# Shaping a minibinder against a cyclophilin-like protein

A tryptophan on one of the target's strands marks this site, with a tyrosine, a glutamate and another tryptophan nearby and a proline-bearing loop to one side. The target was a cyclophilin TM1367-like domain-containing protein, and the binder was a helical miniprotein of 86 residues. All the structures and outcomes we will look at were computed, not measured.

Target sequence: MRICITFNNNITVPAELNDSETARKIQDALPLAGRVNTWGHEIYFSIPVKAGLEKGATEVMEIGDIAYWPPGHALCLFFGPTPASVDDKPRAASPVNKIGRFEADSHILKQVPDGARVEIKEA

Starting binder: QRELSRRERRLLREVAEEFFREVREKGLFQGDEDEFAFFMRDFYDFLDRVFRGGEPDFSKFEKYEGVDPERLFERFKELLRRRLRQ

Structure prediction before any mutation:
Amino acid sequence: MRICITFNNNITVPAELNDSETARKIQDALPLAGRVNTWGHEIYFSIPVKAGLEKGATEVMEIGDIAYWPPGHALCLFFGPTPASVDDKPRAASPVNKIGRFEADSHILKQVPDGARVEIKEA
Amino acid sequence: QRELSRRERRLLREVAEEFFREVREKGLFQGDEDEFAFFMRDFYDFLDRVFRGGEPDFSKFEKYEGVDPERLFERFKELLRRRLRQ
């Protein structure tokens, strides 16, 4: 499913949800809104979706990954190293479900401040 | 603040993983697994800031009941010193 992720009504990032069980729950909950939290080069915010870890959940991410972090009920965007990384790849603090990909250069997401308004809508 | 080398990042992560296991096994953290996951994120962020040359900032740990973050950081440093001697 194609989606648009918008920050502070001025930065729009195209993305796609995959066909995972968690991604389908997120799709059914659209539109979503929240406030950005940052953790290194990760943006995350809480969403009204409850899901457990799926088979294949992992901490090792790639730039452009969208994931769901069960402890925080959080949607996460990874665009560079995090405090848990050991190299230039993103790394979550604990396993996450990969739920899609976003299409933006990392420097676009680096401009998004902590506390920014975030909205996610079907494209 | 300074950049950490890959070797430094690996060492800190290895010590942090040992530290988190110790904290759980010894009951030094009173919250559930979800709250512990948030604690781990905050502690990773704290370590990244401090070892890049920043001042320790324990304020993020005030939300965790029963946590003494200064004592936990002293324990982390003890584990790190032990690894550096091996």

At the start, the binder's second helix lay across the target's W39, Y44 and W69, while its first helix met the target loop around V86. Each variant was built on the best design so far and compared with it.

## Helix 2 and the aromatic patch

We began in the binder's second helix with D34→F, and computed binding went down. The aspartate had rested against target P71, and the phenylalanine reached P70 as well. Elsewhere, however, the salt bridge from binder R6 to target D88 disappeared, so the extra local contact was no net gain.

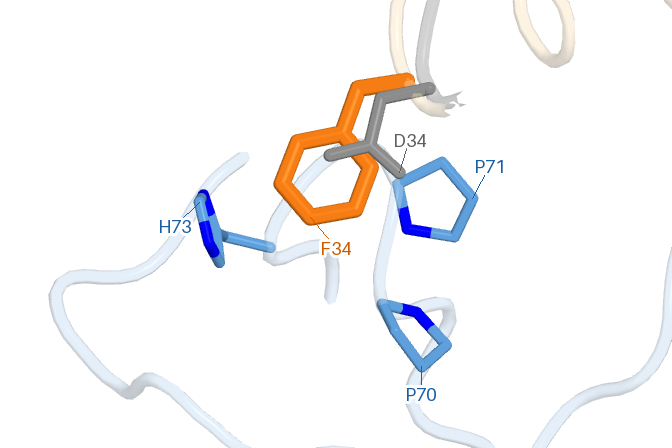
D34→F beside target P70, P71 and H73, with the old side chain in gray, the new one in orange and target residues in blue. These views use one predicted model apiece and draw its polar contacts as dashes; some don't hold up in repeat predictions, and the text doesn't count them.

With D34→R, computed binding held about level. The arginine traded the contact with target P71 for a hydrogen bond to that residue's backbone. This position apparently tolerated either charge.

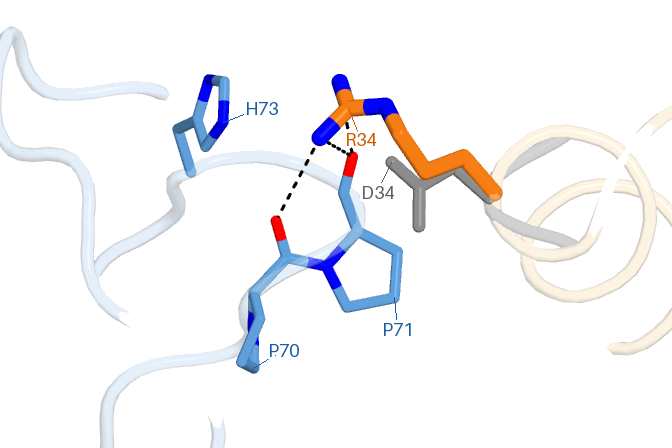
D34→R with target P70, P71 and H73.

Further along the binder helix, Y44→H sent computed binding sharply down. The tyrosine had spanned target W39, P83, A84 and A93, whereas histidine kept only W39. Despite new contacts from binder D34 and F38, the first helix also lost several of its own. The smaller, more polar ring probably could not bridge strand and loop.

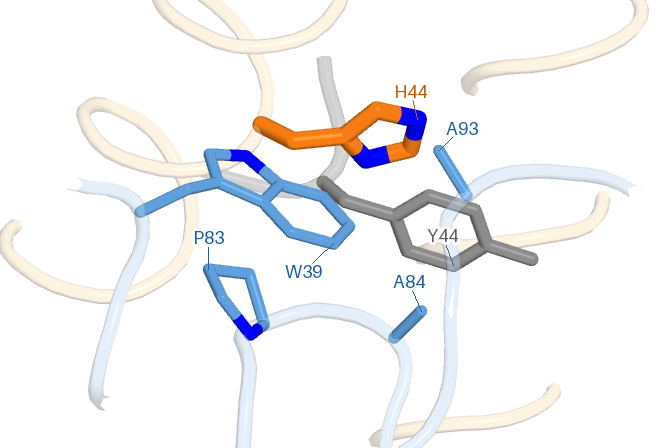
Binder Y44→H with target W39, P83, A84 and A93.

A37→V also brought a large drop in computed binding. Valine touched target W69 and P71 just as alanine had, so the contacts do not explain it. Branching close to the backbone may have been awkward in this stretch of helix.

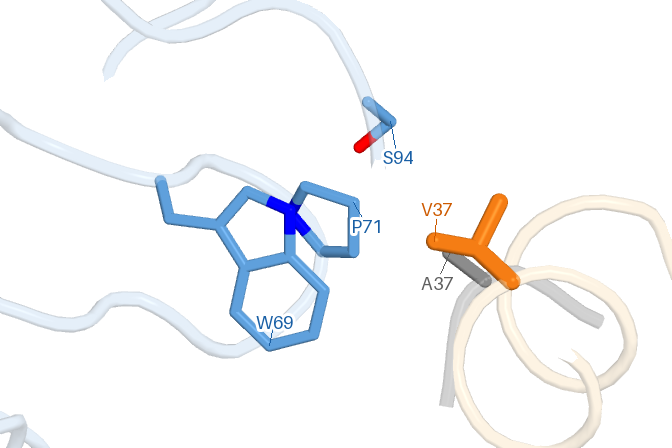
A37→V with target W69, P71 and S94.

Next door, F38→Y lowered computed binding. The binder's ring stayed against target W69 and G72, but left P71 and met the target's Y44. Its new hydroxyl found no hydrogen bond, which may have made it costly to accommodate.

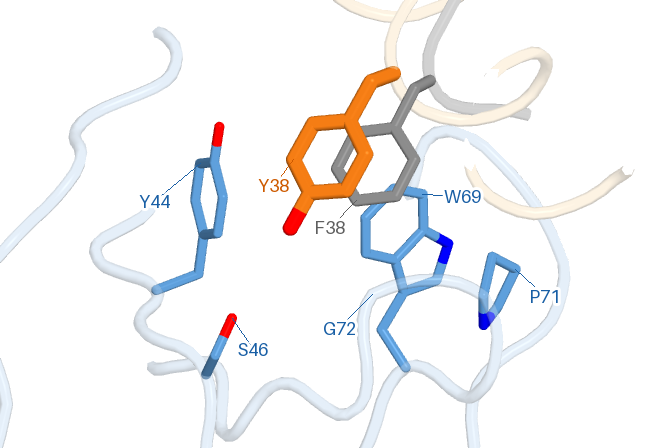
F38→Y with target Y44, S46, W69, P71 and G72.

Computed binding went down with R41→E. Binder R41 had lain against target W39, Y44 and W69, with a backbone hydrogen bond to W39 and a salt bridge to E42. Glutamate kept the aromatic contacts and the backbone bond, and even added a hydrogen bond to target Y44. But it put negative charge beside E42, the likely source of the loss.

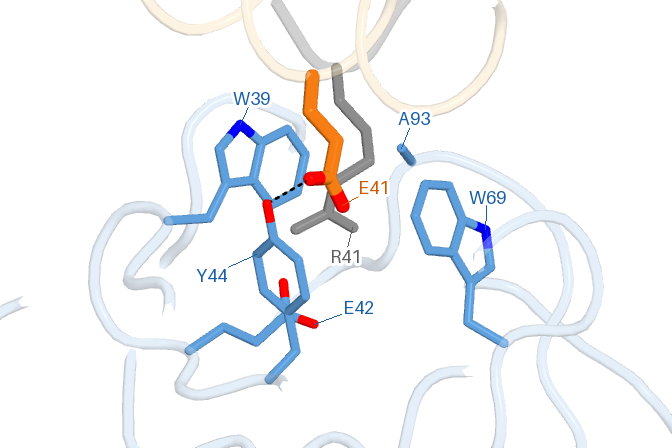
R41→E with target W39, E42, Y44, W69 and A93.

A37→Q left computed binding essentially unchanged. Glutamine kept target P71, gave up W69 and made a hydrogen bond to S94. Since this longer side chain was tolerated, valine's trouble was probably shape more than size.

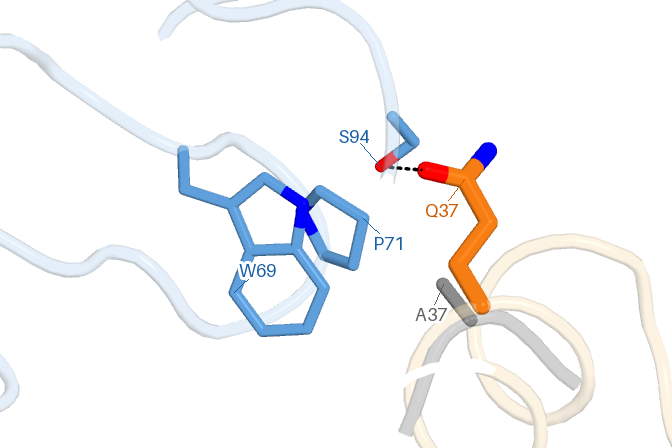
A37→Q with target W69, P71 and S94.

Then came R41→K, and computed binding went up. Lysine retained the aromatic contacts, the backbone bond to target W39 and the salt bridge to E42, while also reaching A93. Its slimmer tip may have fitted better while supplying the same charge. This became the best design so far.

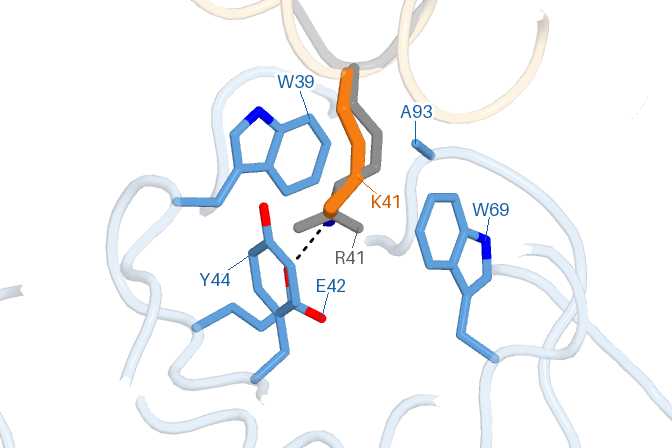
R41→K with target W39, E42, Y44, W69 and A93.

## Across both helices

The combination R13→M + D34→Y + K41→F took computed binding down. In the first helix, methionine touched target A84 and V86, shedding arginine's hydrogen bond to the A84 backbone and its closeness to the positive R91. Tyrosine at binder position 34 reached target P70 and P71. Phenylalanine kept lysine's nonpolar contacts but lost both the E42 salt bridge and the W39 backbone bond. That loss is a plausible cause, though we cannot separate the mutations.

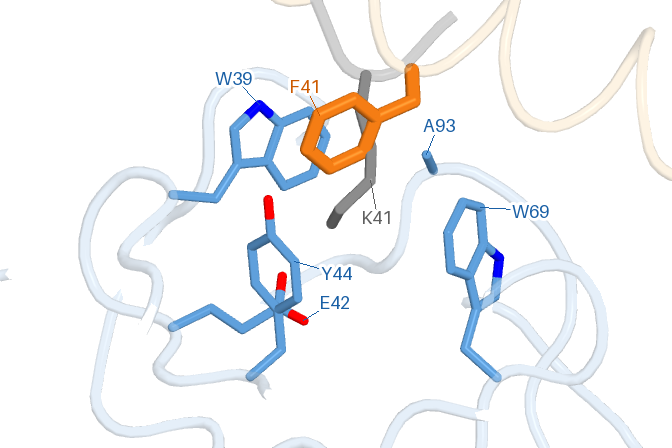
K41→F, one of this variant's mutations, with target W39, E42, Y44, W69 and A93.

Near the start of the binder, R6→N raised computed binding. The arginine had by now been only grazing target V86 and D87, and asparagine settled against D87. Meanwhile, binder R9 gained a contact with target S85, a hydrogen bond to the D87 backbone and a salt bridge to D88. The shorter residue perhaps made room for its neighbour. N6 was carried forward alongside K41.

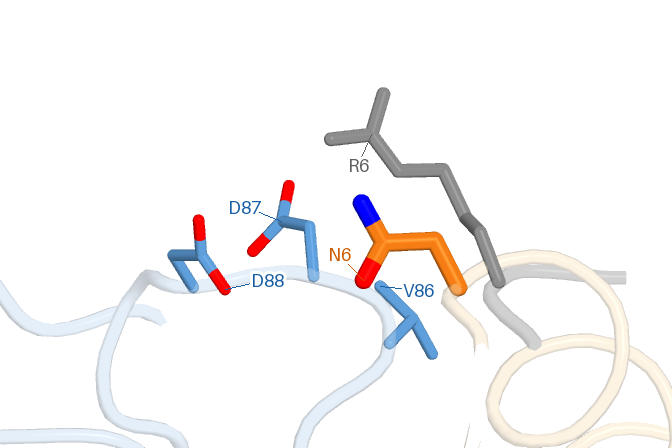
R6→N with target V86, D87 and D88.

With K41→D, computed binding fell steeply, and the complex could not be placed reliably enough to read its contacts. Aspartate lacks both the long chain that lysine laid against the target's aromatic rings and the positive charge that paired with E42. Losing both would fit the result, but that remains an inference.

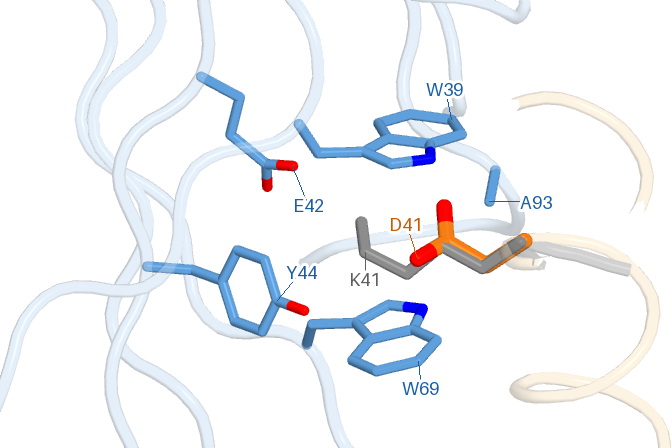
K41→D, laid onto the earlier design's pose, with target W39, E42, Y44, W69 and A93.

E35→L made no real difference to computed binding. Although this position lies in the binder's second helix, neither side chain kept a lasting contact with the target.

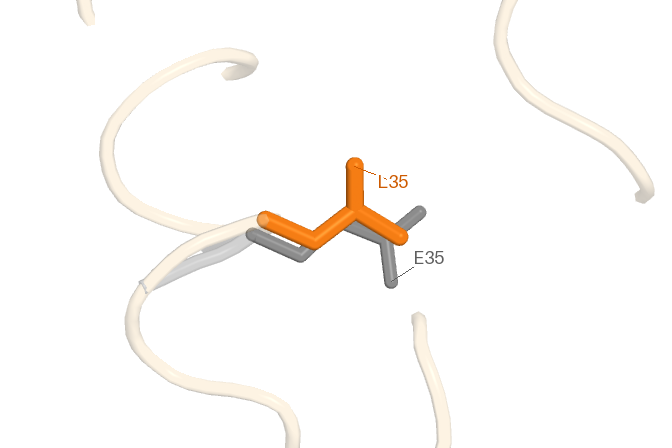
E35→L, with no target residue near enough to be drawn.

## The loop from P81 to R91 and its surroundings

Computed binding dropped a long way with R9→Y. Binder R9 had run along target P81, S85 and V86, hydrogen-bonding to the D87 backbone and pairing with D88. Tyrosine kept only V86. A stiff, neutral ring seemed a poor substitute for a flexible chain with a charged end.

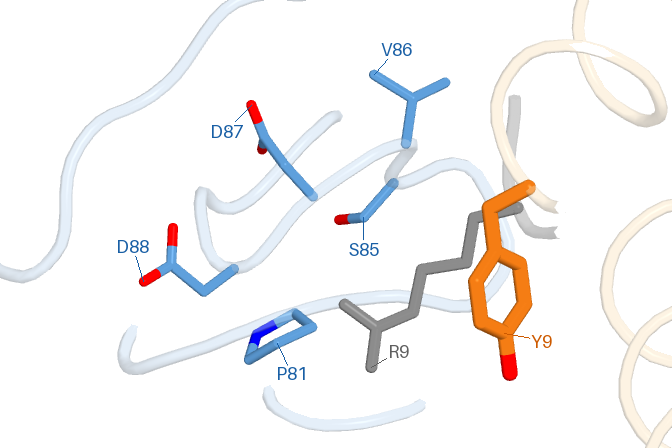
R9→Y with target P81, S85, V86, D87 and D88.

One helical turn later, R13→I kept computed binding about where it was. The arginine had a salt bridge to target E59, but also sat against the positive R91. Isoleucine gave up both and touched A84 and V86, while binder E17 paired with R91. The gains and losses may have cancelled.

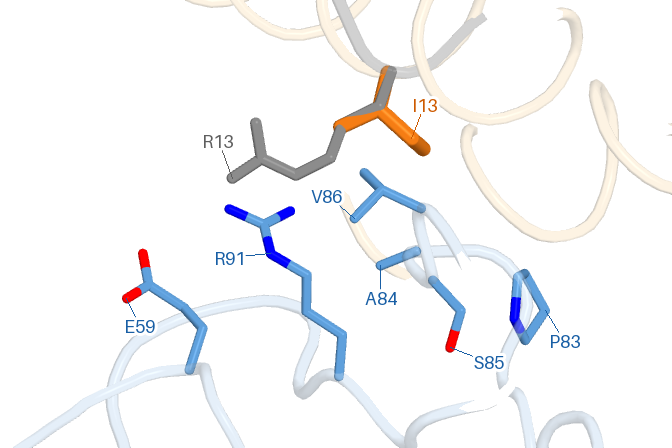
R13→I with target E59, P83, A84, S85, V86 and R91.

Under R13→K + F38→L + R81→E, computed binding went up. Lysine kept the target E59 salt bridge and the V86 contact, and added A84. It no longer pressed against R91, though their charges remained close. Leucine held target W69 while releasing P71 and G72, and binder position 81, in the third helix, had no stable target contact before or after. No mutation can take the credit alone, and all three joined the best design so far.

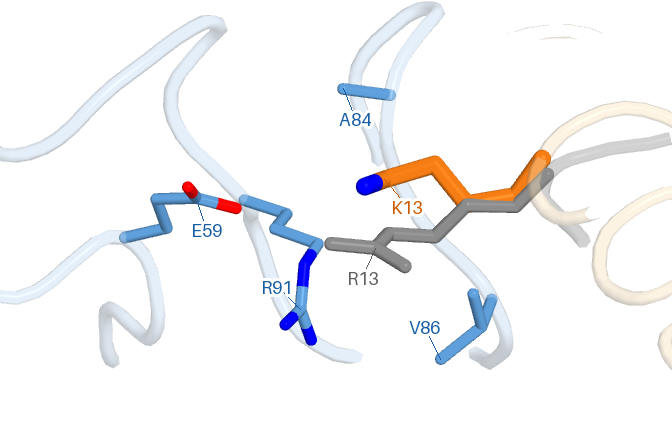
R13→K, one of this variant's mutations, with target E59, A84, V86 and R91.

D48→Y + F73→L + L79→K moved computed binding down. Tyrosine, in the binder's second helix, touched target P83 as aspartate had, and the two third-helix positions stayed clear of the target. Yet binder R9 lost its bonds to the target's D87 backbone and D88. Changes within the binder may have shifted how it met the loop, but the responsible mutation is unknown.

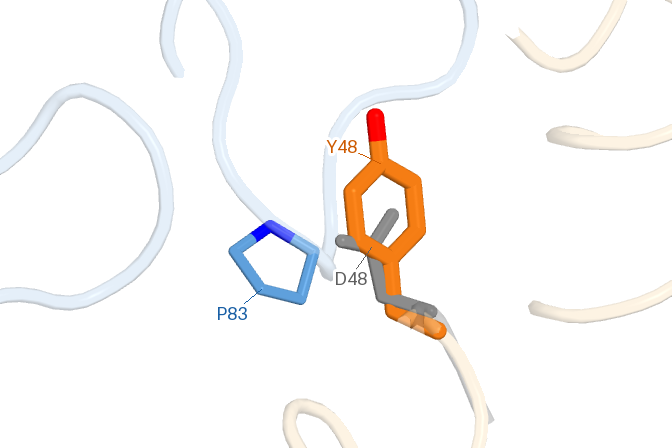
D48→Y, one of this variant's mutations, with target P83.

For R9→H + R10→E + D34→Q, computed binding went far down. Histidine only brushed target P83 and S85, glutamate lost arginine's contact with V86, and the binder shifted position. Glutamine made hydrogen bonds to target S46 and the G72 backbone, but binder N6 left D87 and K13 lost E59 and A84. The mutations are confounded, though the result agrees with the earlier cost of replacing R9.

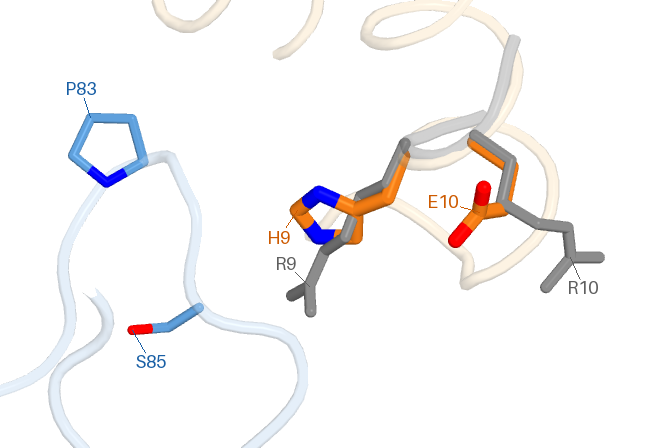
R9→H + R10→E, with the old binder laid onto the new pose, beside target P83 and S85.

## The whole interface

The best design overall carried R6→N + R13→K + F38→L + R41→K + R81→E. Its computed binding was far above that of the starting design, and its interface was predicted with confidence.

Final binder: QRELSNRERRLLKEVAEEFFREVREKGLFQGDEDEFALFMKDFYDFLDRVFRGGEPDFSKFEKYEGVDPERLFERFKELLERRLRQ

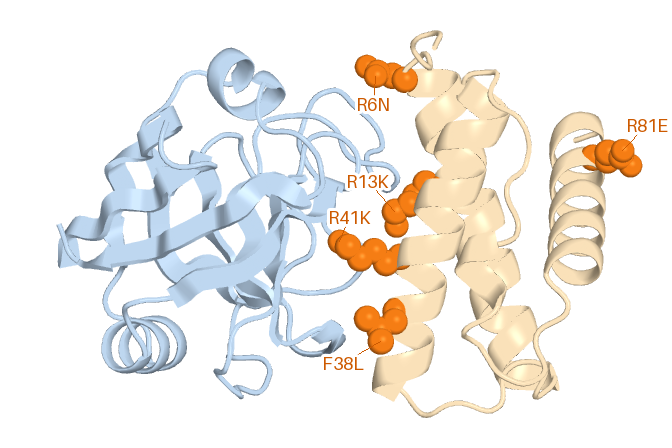
The final complex, with the target in pale blue, the binder in pale orange and side chains that differ from the start as orange spheres.

So what does this target want? The predictions favor a binder that holds both the aromatic patch and the loop. At binder position 41, they favor a long, positive side chain, lysine above arginine, lying against target W39, Y44 and W69 and pairing with E42. At binder position 44, they favor tyrosine bridging target W39 to P83 and A84. At binder position 9, they favor arginine following the loop to D87 and D88, with the smaller asparagine nearby at position 6.

Other binder positions appear more forgiving. Position 13 accepted arginine, isoleucine or, in combination, lysine beside target V86, and position 38 accepted phenylalanine or, in the same combination, leucine against W69.

The predictions argue against acids at binder position 41, histidine at 44, valine at 37, tyrosine at 9 or 38, and phenylalanine at 34. They also counsel checking the far side of the interface after any mutation, since a new local contact sometimes came with lost bonds to the loop.